# Nanobody edits against a Bacteroidota holo-[acyl-carrier-protein] synthase

The starting design was a 115-residue nanobody (VHH) modelled against a holo-[acyl-carrier-protein] synthase from Bacteroidota. All structures and outcomes described here come from computational prediction of the binding interface, not from measurement. Residues are numbered sequentially along each chain, not by an antibody scheme.

Target sequence: MIIGIGCDIVDHKISESLEWDSKPHTINRILSDEEMMLYDSHKTLNFIAGRFAAKEAILKCLGTGMQDGISLRQIQILKSEDGNPIVQLMGQAKQISDNMGVDAWHLSISHCASYSIAFAIAEKK

Starting binder sequence: QVQLQESGGGLVQAGGSLRLSCAVSGITFKSNVRYWYRQAPGKQRELVAIIEDEDITTYADSAKGRFTISRDNTKNTVYLQMDNLKPEDTAVYYCNAMRRTSEYWGQGTQVTVSS

Predicted complex (target, then binder):
């Protein structure tokens, strides 16, 4: 059973003008410590913009935002053994997800030259 | 069934070295992204090292310059060479492989570094 669907799009001009890929304090607000380790070997704007879009899409699935005590660092996106994105929630984000009965997350991230887009589905099996 | 098995832990004096192994048994994996985590008593589990395709490696700050992750694809085994060990490296070390629908963890191997 699908509990939520979310999508988000990030304009690379915005992330470029804010220098997401070179400002440590900005990166730290978006990426968890484990994601920072992945980023160290993939330092690209696509990595950051894609994760931002994915985390916003996941928040839309939960019907909530950062005002509800959720940090983007609580929404962690790692790589599966095949290199695909895997969602791991922590802290308040995990608590909300568990309270909604979410058993599985599905995530797809895509890029073009100007944009990154993400789609997220929250599923209760 | 896929199983991950860590080995190579033990007791070592500060400044010593250990080599941990993580072997996959059962079904052969084609993908090579693997994670090493550790968990000290009373602390949260922390990511220590990552190895990705084409042997791209990344380390936590606490491990840089002392630990080396590597693999042998013919044995489907990932290694963590740990040099110049410190008492704060004392933890249970776990290897991990993540799949879209599941995570695979070993039982862990204890590393104890005496001062």
């Amino acid at each position: 059973m699908i509990i939520g669907i979310g999508c988000d799009i990030v304009d690379h001009k915005i992330s470029e003008s804010l220098e997401w890929d070179s400002k440590p304090h900005t990166i730290n607000r978006i990426l968890s410590d484990e994601e920072m380790m992945l980023y160290d070997s993939h330092k690209t704007l696509n990595f950051i913009a894609g994760r931002f879009a994915a985390k916003e899409a996941i928040l839309k699935c939960l019907g909530t935002g950062m005002q509800d005590g959720i940090s983007l660092r609580q929404i962690q996106i790692l790589k599966s053994e095949d290199g695909n994105p895997i969602v791991q929630l922590m802290g308040q984000a995990k608590q909300i997800s568990d309270n909604m009965g979410v058993d599985a997350w599905h995530l797809s991230i895509s890029h073009c030259a100007s944009y990154s887009i993400a789609f997220a589905i929250a599923e209760k099996k | 069934q896929v199983q991950l098995q860590e080995s190579g832990g033990g007791l070592v004096q500060a400044g010593g070295s250990l080599r941990l192994s993580c072997a996959v048994s059962g079904i052969t994996f084609k993908s090579n992204v693997r994670y090493w985590y550790r968990q000290a008593p009373g602390k949260q589990r922390e990511l220590v090292a990552i190895i990705e395709d084409e042997d791209i490696t990344t380390y936590a700050d606490s491990a840089k310059g002392r630990f080396t992750i590597s693999r042998d694809n013919t044995k489907n085994t990932v290694y963590l060479q740990m040099d110049n060990l410190k008492p704060e490296d004392t933890a249970v070390y776990y290897c991990n492989a993540m799949r879209r629908t599941s995570e695979y963890w070993g039982q862990g191997t204890q590393v104890t570094v005496s001062s």

The binder lay across two neighbouring patches. Its framework and CDR2 covered a target helix, with Tyr37, Leu47, Ile50, Thr58 and Ala60 resting against target Glu34, Met37 and Leu38. Its CDR1 and CDR3 met the strand and loop from target Leu78 to Asp82, where binder Arg34 and Arg99 both formed salt bridges with Glu81. Binder Glu52 linked the patches by reaching target Ser41, His42 and Lys79.

Each variant was built on and compared with the best design so far, called the reference.

## 1. Y35F and I56V

Together, Y35F in CDR1 and I56V in CDR2 were predicted to be strongly deleterious, and the variant could not be placed reliably on the target. Binder Tyr35 had hydrogen-bonded to the backbone of target Lys79, while Ile56 only grazed target Ser41. Phenylalanine lacks the hydroxyl for that bond, a plausible cause, although the two edits were not separated.

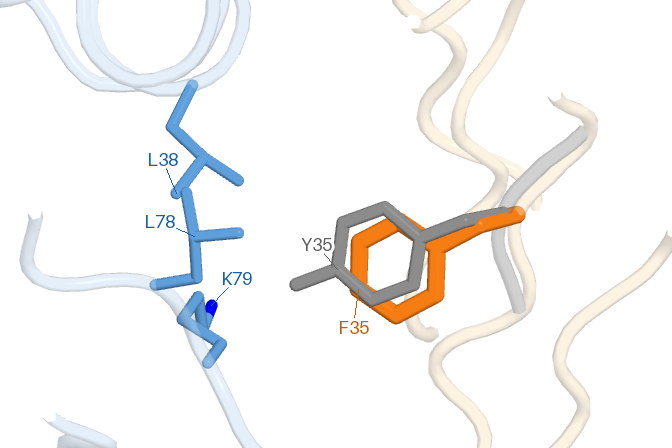
Y35F overlaid on the reference pose, with the old side chain in gray, the new one in orange and target Leu38, Leu78 and Lys79 in blue. These views use one predicted model apiece and draw its polar contacts as dashes; a bond that most other predictions lack is treated as absent in the text.

## 2. Y59V

The CDR2 edit Y59V was predicted to bind better. Tyrosine and valine alike made only marginal contact with target Met37. Elsewhere, binder Lys64 gained a salt bridge with target Asp40, and binder Glu52 lost its hydrogen bond to target Ser41. The benefit may therefore have been indirect, through a small shift in how the binder sat on the helix. This variant became the reference.

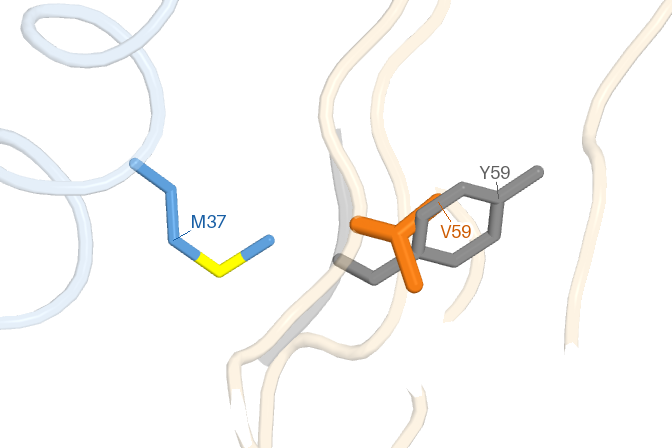
Y59V beside target Met37.

## 3. R100E

R100E, in CDR3, was predicted to be neutral. The arginine had rested against target Ile86, whereas the glutamate hydrogen-bonded to target His106. Tolerance of a charge reversal suggests that this position did not depend on a positive charge. The edit was not kept.

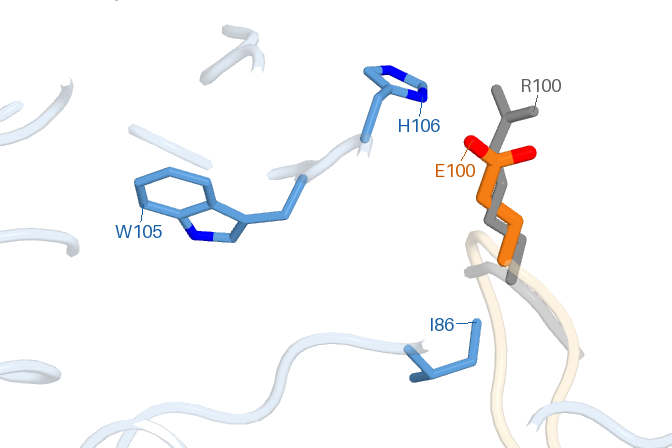
R100E near target Ile86, Trp105 and His106.

## 4. T58L

T58L in CDR2 brought a large predicted loss, leaving no dependable binding pose. In the reference, binder Thr58 lay against target Met37 and Asp40 and hydrogen-bonded to Ser41 and the Met37 backbone. Leucine is bulkier and has no hydroxyl, so it probably both crowded the helix and gave up polar contacts.

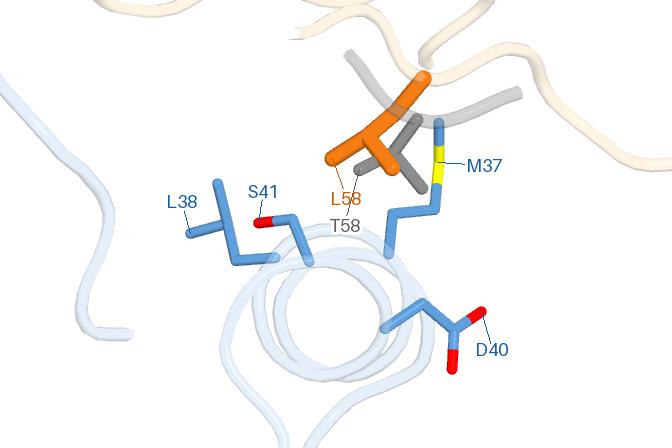
T58L with target Met37, Leu38, Asp40 and Ser41.

## 5. R34M

With R34M in CDR1, predicted binding was essentially unchanged. The salt bridge to target Glu81 disappeared, and methionine found no lasting partner. Binder Val33 also lost contact with Glu81, while binder Arg100 came to rest on target His106. The bridge was apparently dispensable, perhaps because binder Arg99 also paired with Glu81. The reference retained Arg34.

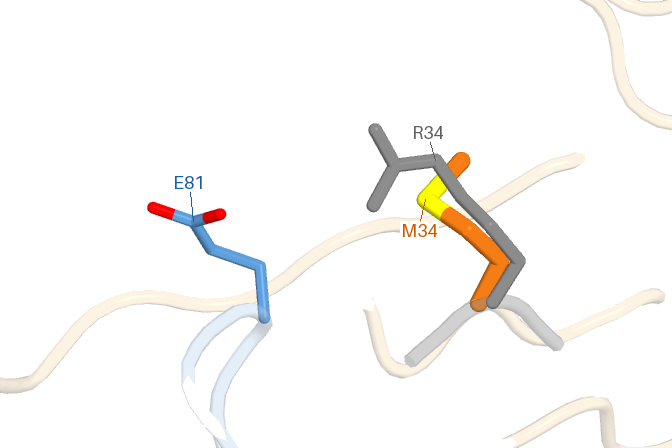
R34M near target Glu81.

## 6. R100K

The CDR3 edit R100K gave neither a predicted gain nor a loss. Lysine leaned on target His106 where arginine had touched Ile86, and binder Met98 added a contact with target Gln88. As with glutamate, a long, flexible side chain seemed able to trade one neighbour for another at little cost. Arg100 stayed.

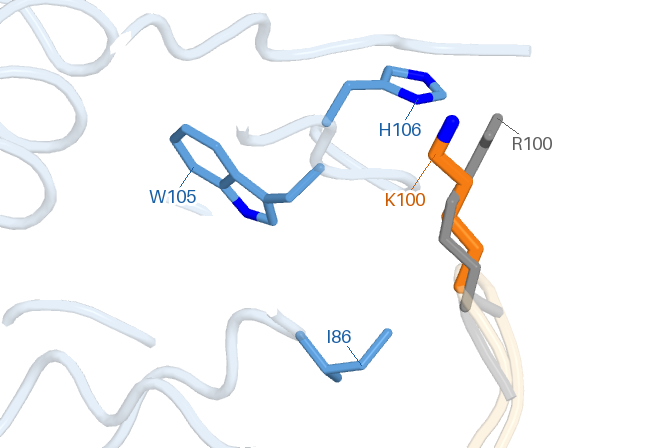
R100K alongside target Ile86, Trp105 and His106.

## 7. T101S

T101S, also in CDR3, was predicted to be neutral. Threonine had only brushed target Lys125, and serine made no persistent contact, though binder Met98 picked up packing against target Ile86. The removed methyl group probably contributed little. The edit was not carried forward.

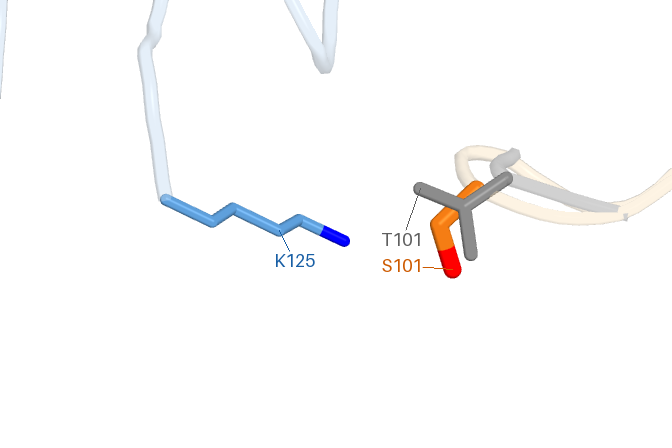
T101S near target Lys125.

## 8. F29Y

F29Y in CDR1 left the predicted stability of the complex about the same. Phenylalanine had no regular target contact, but tyrosine lay against target Glu81 and hydrogen-bonded to it. Binder Ser31 also gained a bond to Glu81, while binder Val33 lost its packing against target Lys79. That loss, or the cost of displacing water from a carboxylate, may have offset the new bonds. Phe29 was retained.

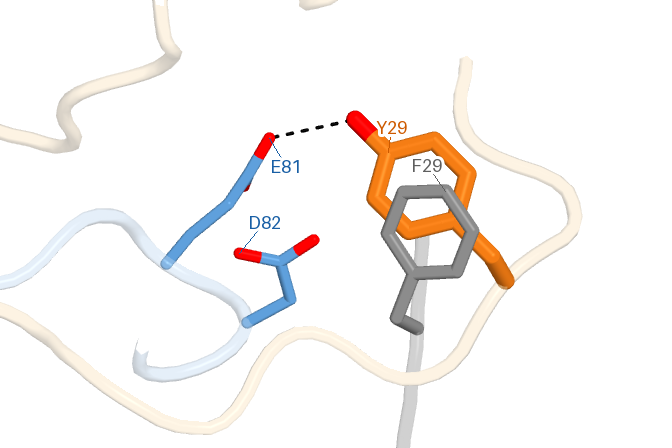
F29Y with target Glu81 and Asp82.

## 9. I50M

The CDR2 edit I50M was predicted to destabilize the complex severely, and no trustworthy pose emerged. Binder Ile50 had sat against target Met37 and Leu38, the hydrophobic face of the helix. Methionine is also hydrophobic, but longer, unbranched and more flexible, which suggests that shape mattered here as well as nonpolar character.

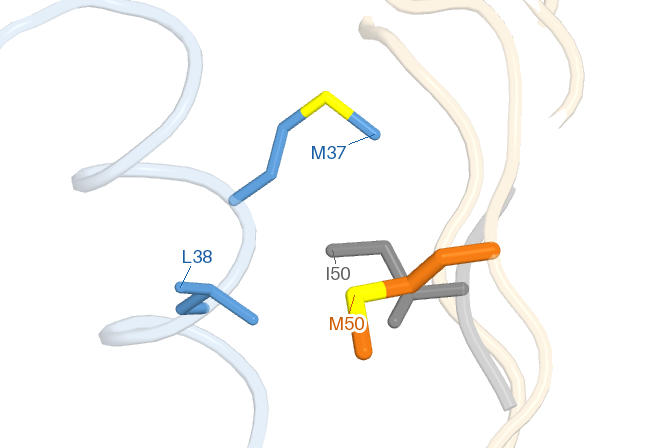
I50M at target Met37 and Leu38.

## 10. M98Q

M98Q in CDR3 was predicted to bind far worse, with the binder's placement left uncertain. Met98 had packed against target Leu78 and shared a backbone-to-backbone hydrogen bond with target Glu81. Glutamine could in principle keep that bond, so the likelier problem was an amide sitting where Leu78 had met a nonpolar stretch of side chain.

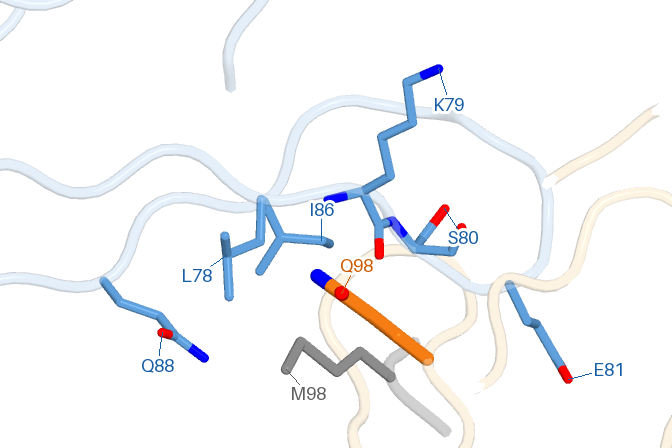
M98Q overlaid on the reference pose, among target Leu78, Lys79, Glu81, Ile86 and Gln88.

## 11. Y35V

A large predicted loss followed Y35V in CDR1, and the model settled on no reliable pose. Valine has neither the reach nor the hydroxyl that let tyrosine bond to the target Lys79 backbone. This edit isolated position 35 and agreed with variant 1, though on its own it could not distinguish loss of the hydroxyl from loss of the ring.

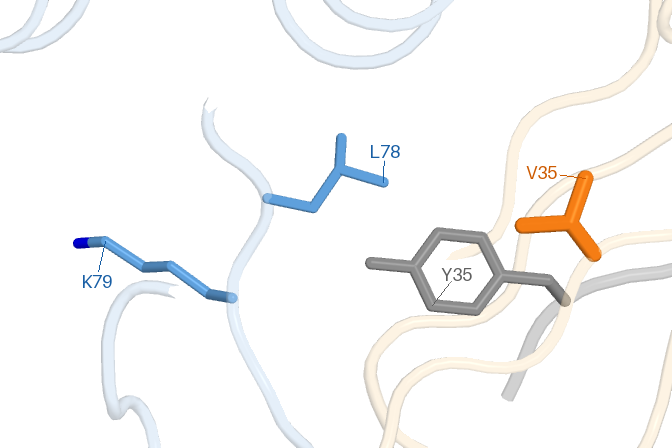
Y35V near target Leu78 and Lys79.

## 12. I27S and S31N

The CDR1 pair I27S and S31N was predicted to be strongly beneficial. Binder Ile27 had no consistent target contact, whereas Ser27 hydrogen-bonded to target Glu81. Ser31 had only skimmed Glu81 and Asp82 in the reference, and Asn31 made no lasting contact. Binder Tyr35 also gained packing against target Leu78.

A small hydroxyl donor suits a carboxylate, but extra bonds to Glu81 had not helped in variant 8, so a resettling of CDR1 may have contributed. Neither edit can be credited alone. Both were carried into the new reference.

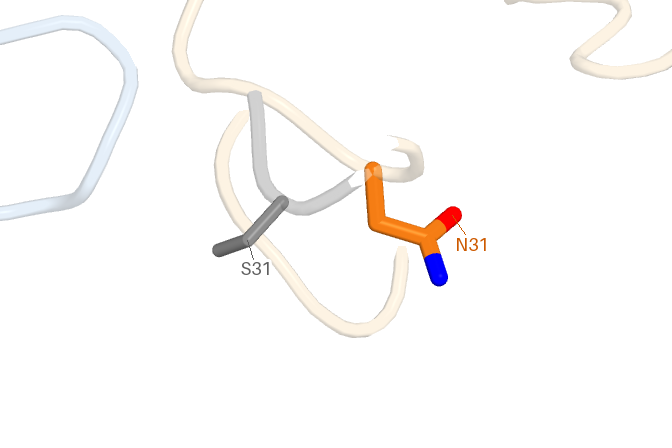
S31N, with no target residue close enough to be drawn.

## 13. R34Y

R34Y in CDR1 was predicted to destabilize the complex greatly, leaving its arrangement unresolved. Arg34 had formed a salt bridge with target Glu81, but methionine had given up that bridge without penalty in an earlier reference. The more likely difficulty was the broad, rigid ring, which may not fit where two flexible chains did.

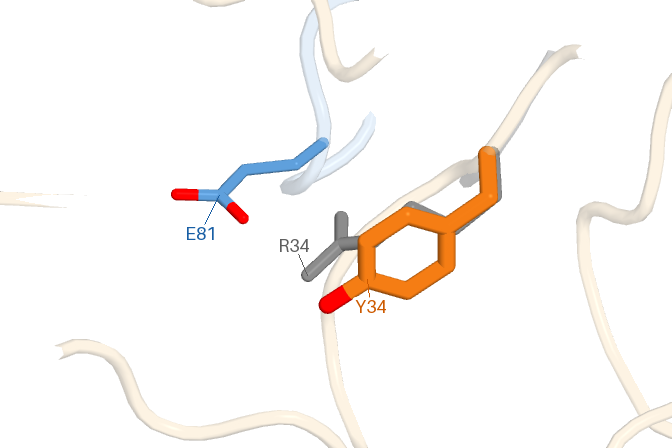
R34Y overlaid on the reference pose, near target Glu81.

## 14. E52N

The CDR2 variant E52N was predicted to bind much worse and had no well-defined pose. Binder Glu52 had formed a salt bridge with target Lys79 while touching and hydrogen-bonding to target His42. Asparagine is shorter and uncharged, so it could not form the bridge and probably could not span the two patches.

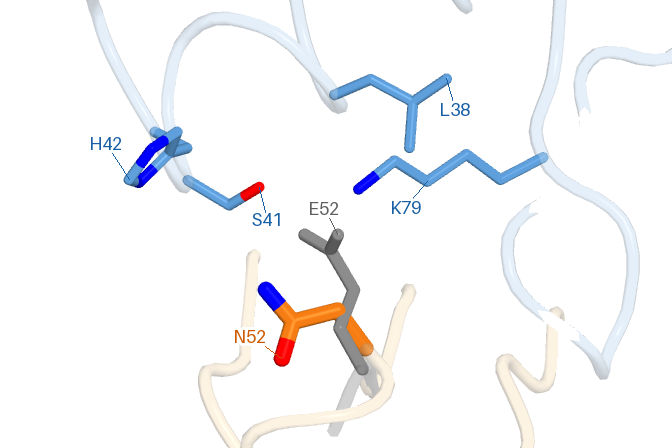
E52N among target Leu38, Ser41, His42 and Lys79.

## 15. M98K

M98K in CDR3 gave a predicted gain. Lysine preserved the packing against target Leu78 and the backbone bond with Glu81, and also touched Ile86. Binder Glu52, Arg100 and Thr101 gained packing against target Lys79, His106 and Ala104, respectively, while binder Tyr35 lost its contact with Leu78.

Unlike glutamine, lysine has four methylene groups before its polar tip. These could plausibly stand in for methionine while leaving the charge within reach of water. The variant became the reference.

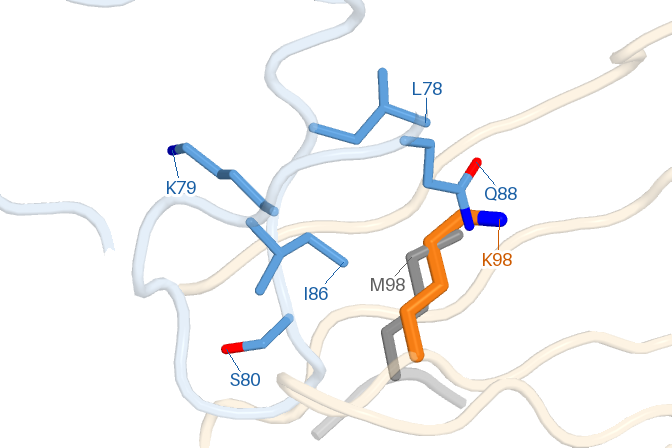
M98K with target Leu78, Lys79, Ser80, Ile86 and Gln88.

## 16. R34Y

Made in the reference carrying Lys98, R34Y was again predicted to be highly deleterious. Arg34 still paired with target Glu81 in that reference, and the tyrosine variant could not be positioned with confidence. The repeat supported the inference that this CDR1 site accommodates an aromatic ring poorly.

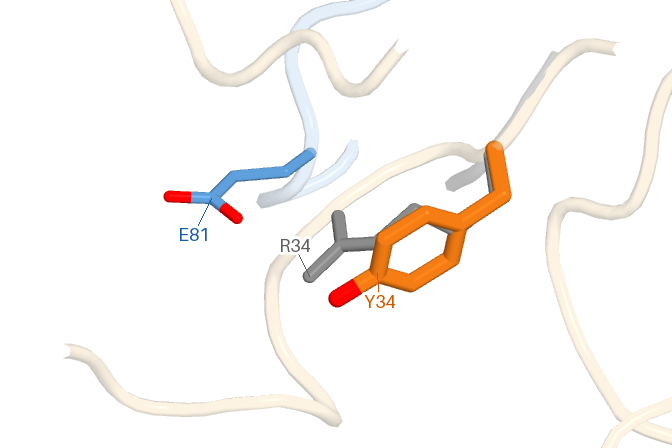
R34Y near target Glu81, overlaid on the reference pose.

## The best design and what the target favors

The best design was variant 15, carrying I27S, S31N, Y59V and M98K. It was predicted to bind far better than the start, with a confidently modelled interface.

Final binder sequence: QVQLQESGGGLVQAGGSLRLSCAVSGSTFKNNVRYWYRQAPGKQRELVAIIEDEDITTVADSAKGRFTISRDNTKNTVYLQMDNLKPEDTAVYYCNAKRRTSEYWGQGTQVTVSS

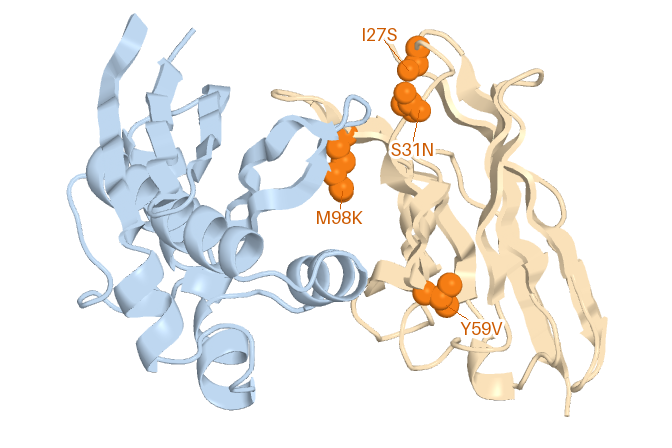
The whole final complex, with the target in pale blue, the binder in pale orange and side chains that differ from the start as orange spheres.

On the target helix, the predictions favored compact, branched binder residues: Ile50 against Met37 and Leu38, and Thr58 offering a hydroxyl to Ser41. Valine was preferred to tyrosine at position 59, probably indirectly. Binder Tyr37, Leu47, Ala60 and Lys64 also contacted the helix but were never varied. Nor was binder Asp61, which sat near the like charge of target Asp40.

Along the target strand, the predictions favored binder Tyr35 for the Lys79 backbone and Glu52 for the Lys79 side chain and His42. Position 98 did best with a long aliphatic stem against target Leu78 and Ile86, as lysine provided. Around target Glu81, they favored Ser27 and Asn31 as a pair and a flexible chain at position 34, whose charge appeared optional. Binder positions 29, 100 and 101 tolerated the edits tried, without predicted benefit.

The predictions argued against an aromatic ring at binder position 34, removing the tyrosine at 35, methionine at 50, a short neutral residue at 52, a bulky nonpolar one at 58 and glutamine at 98.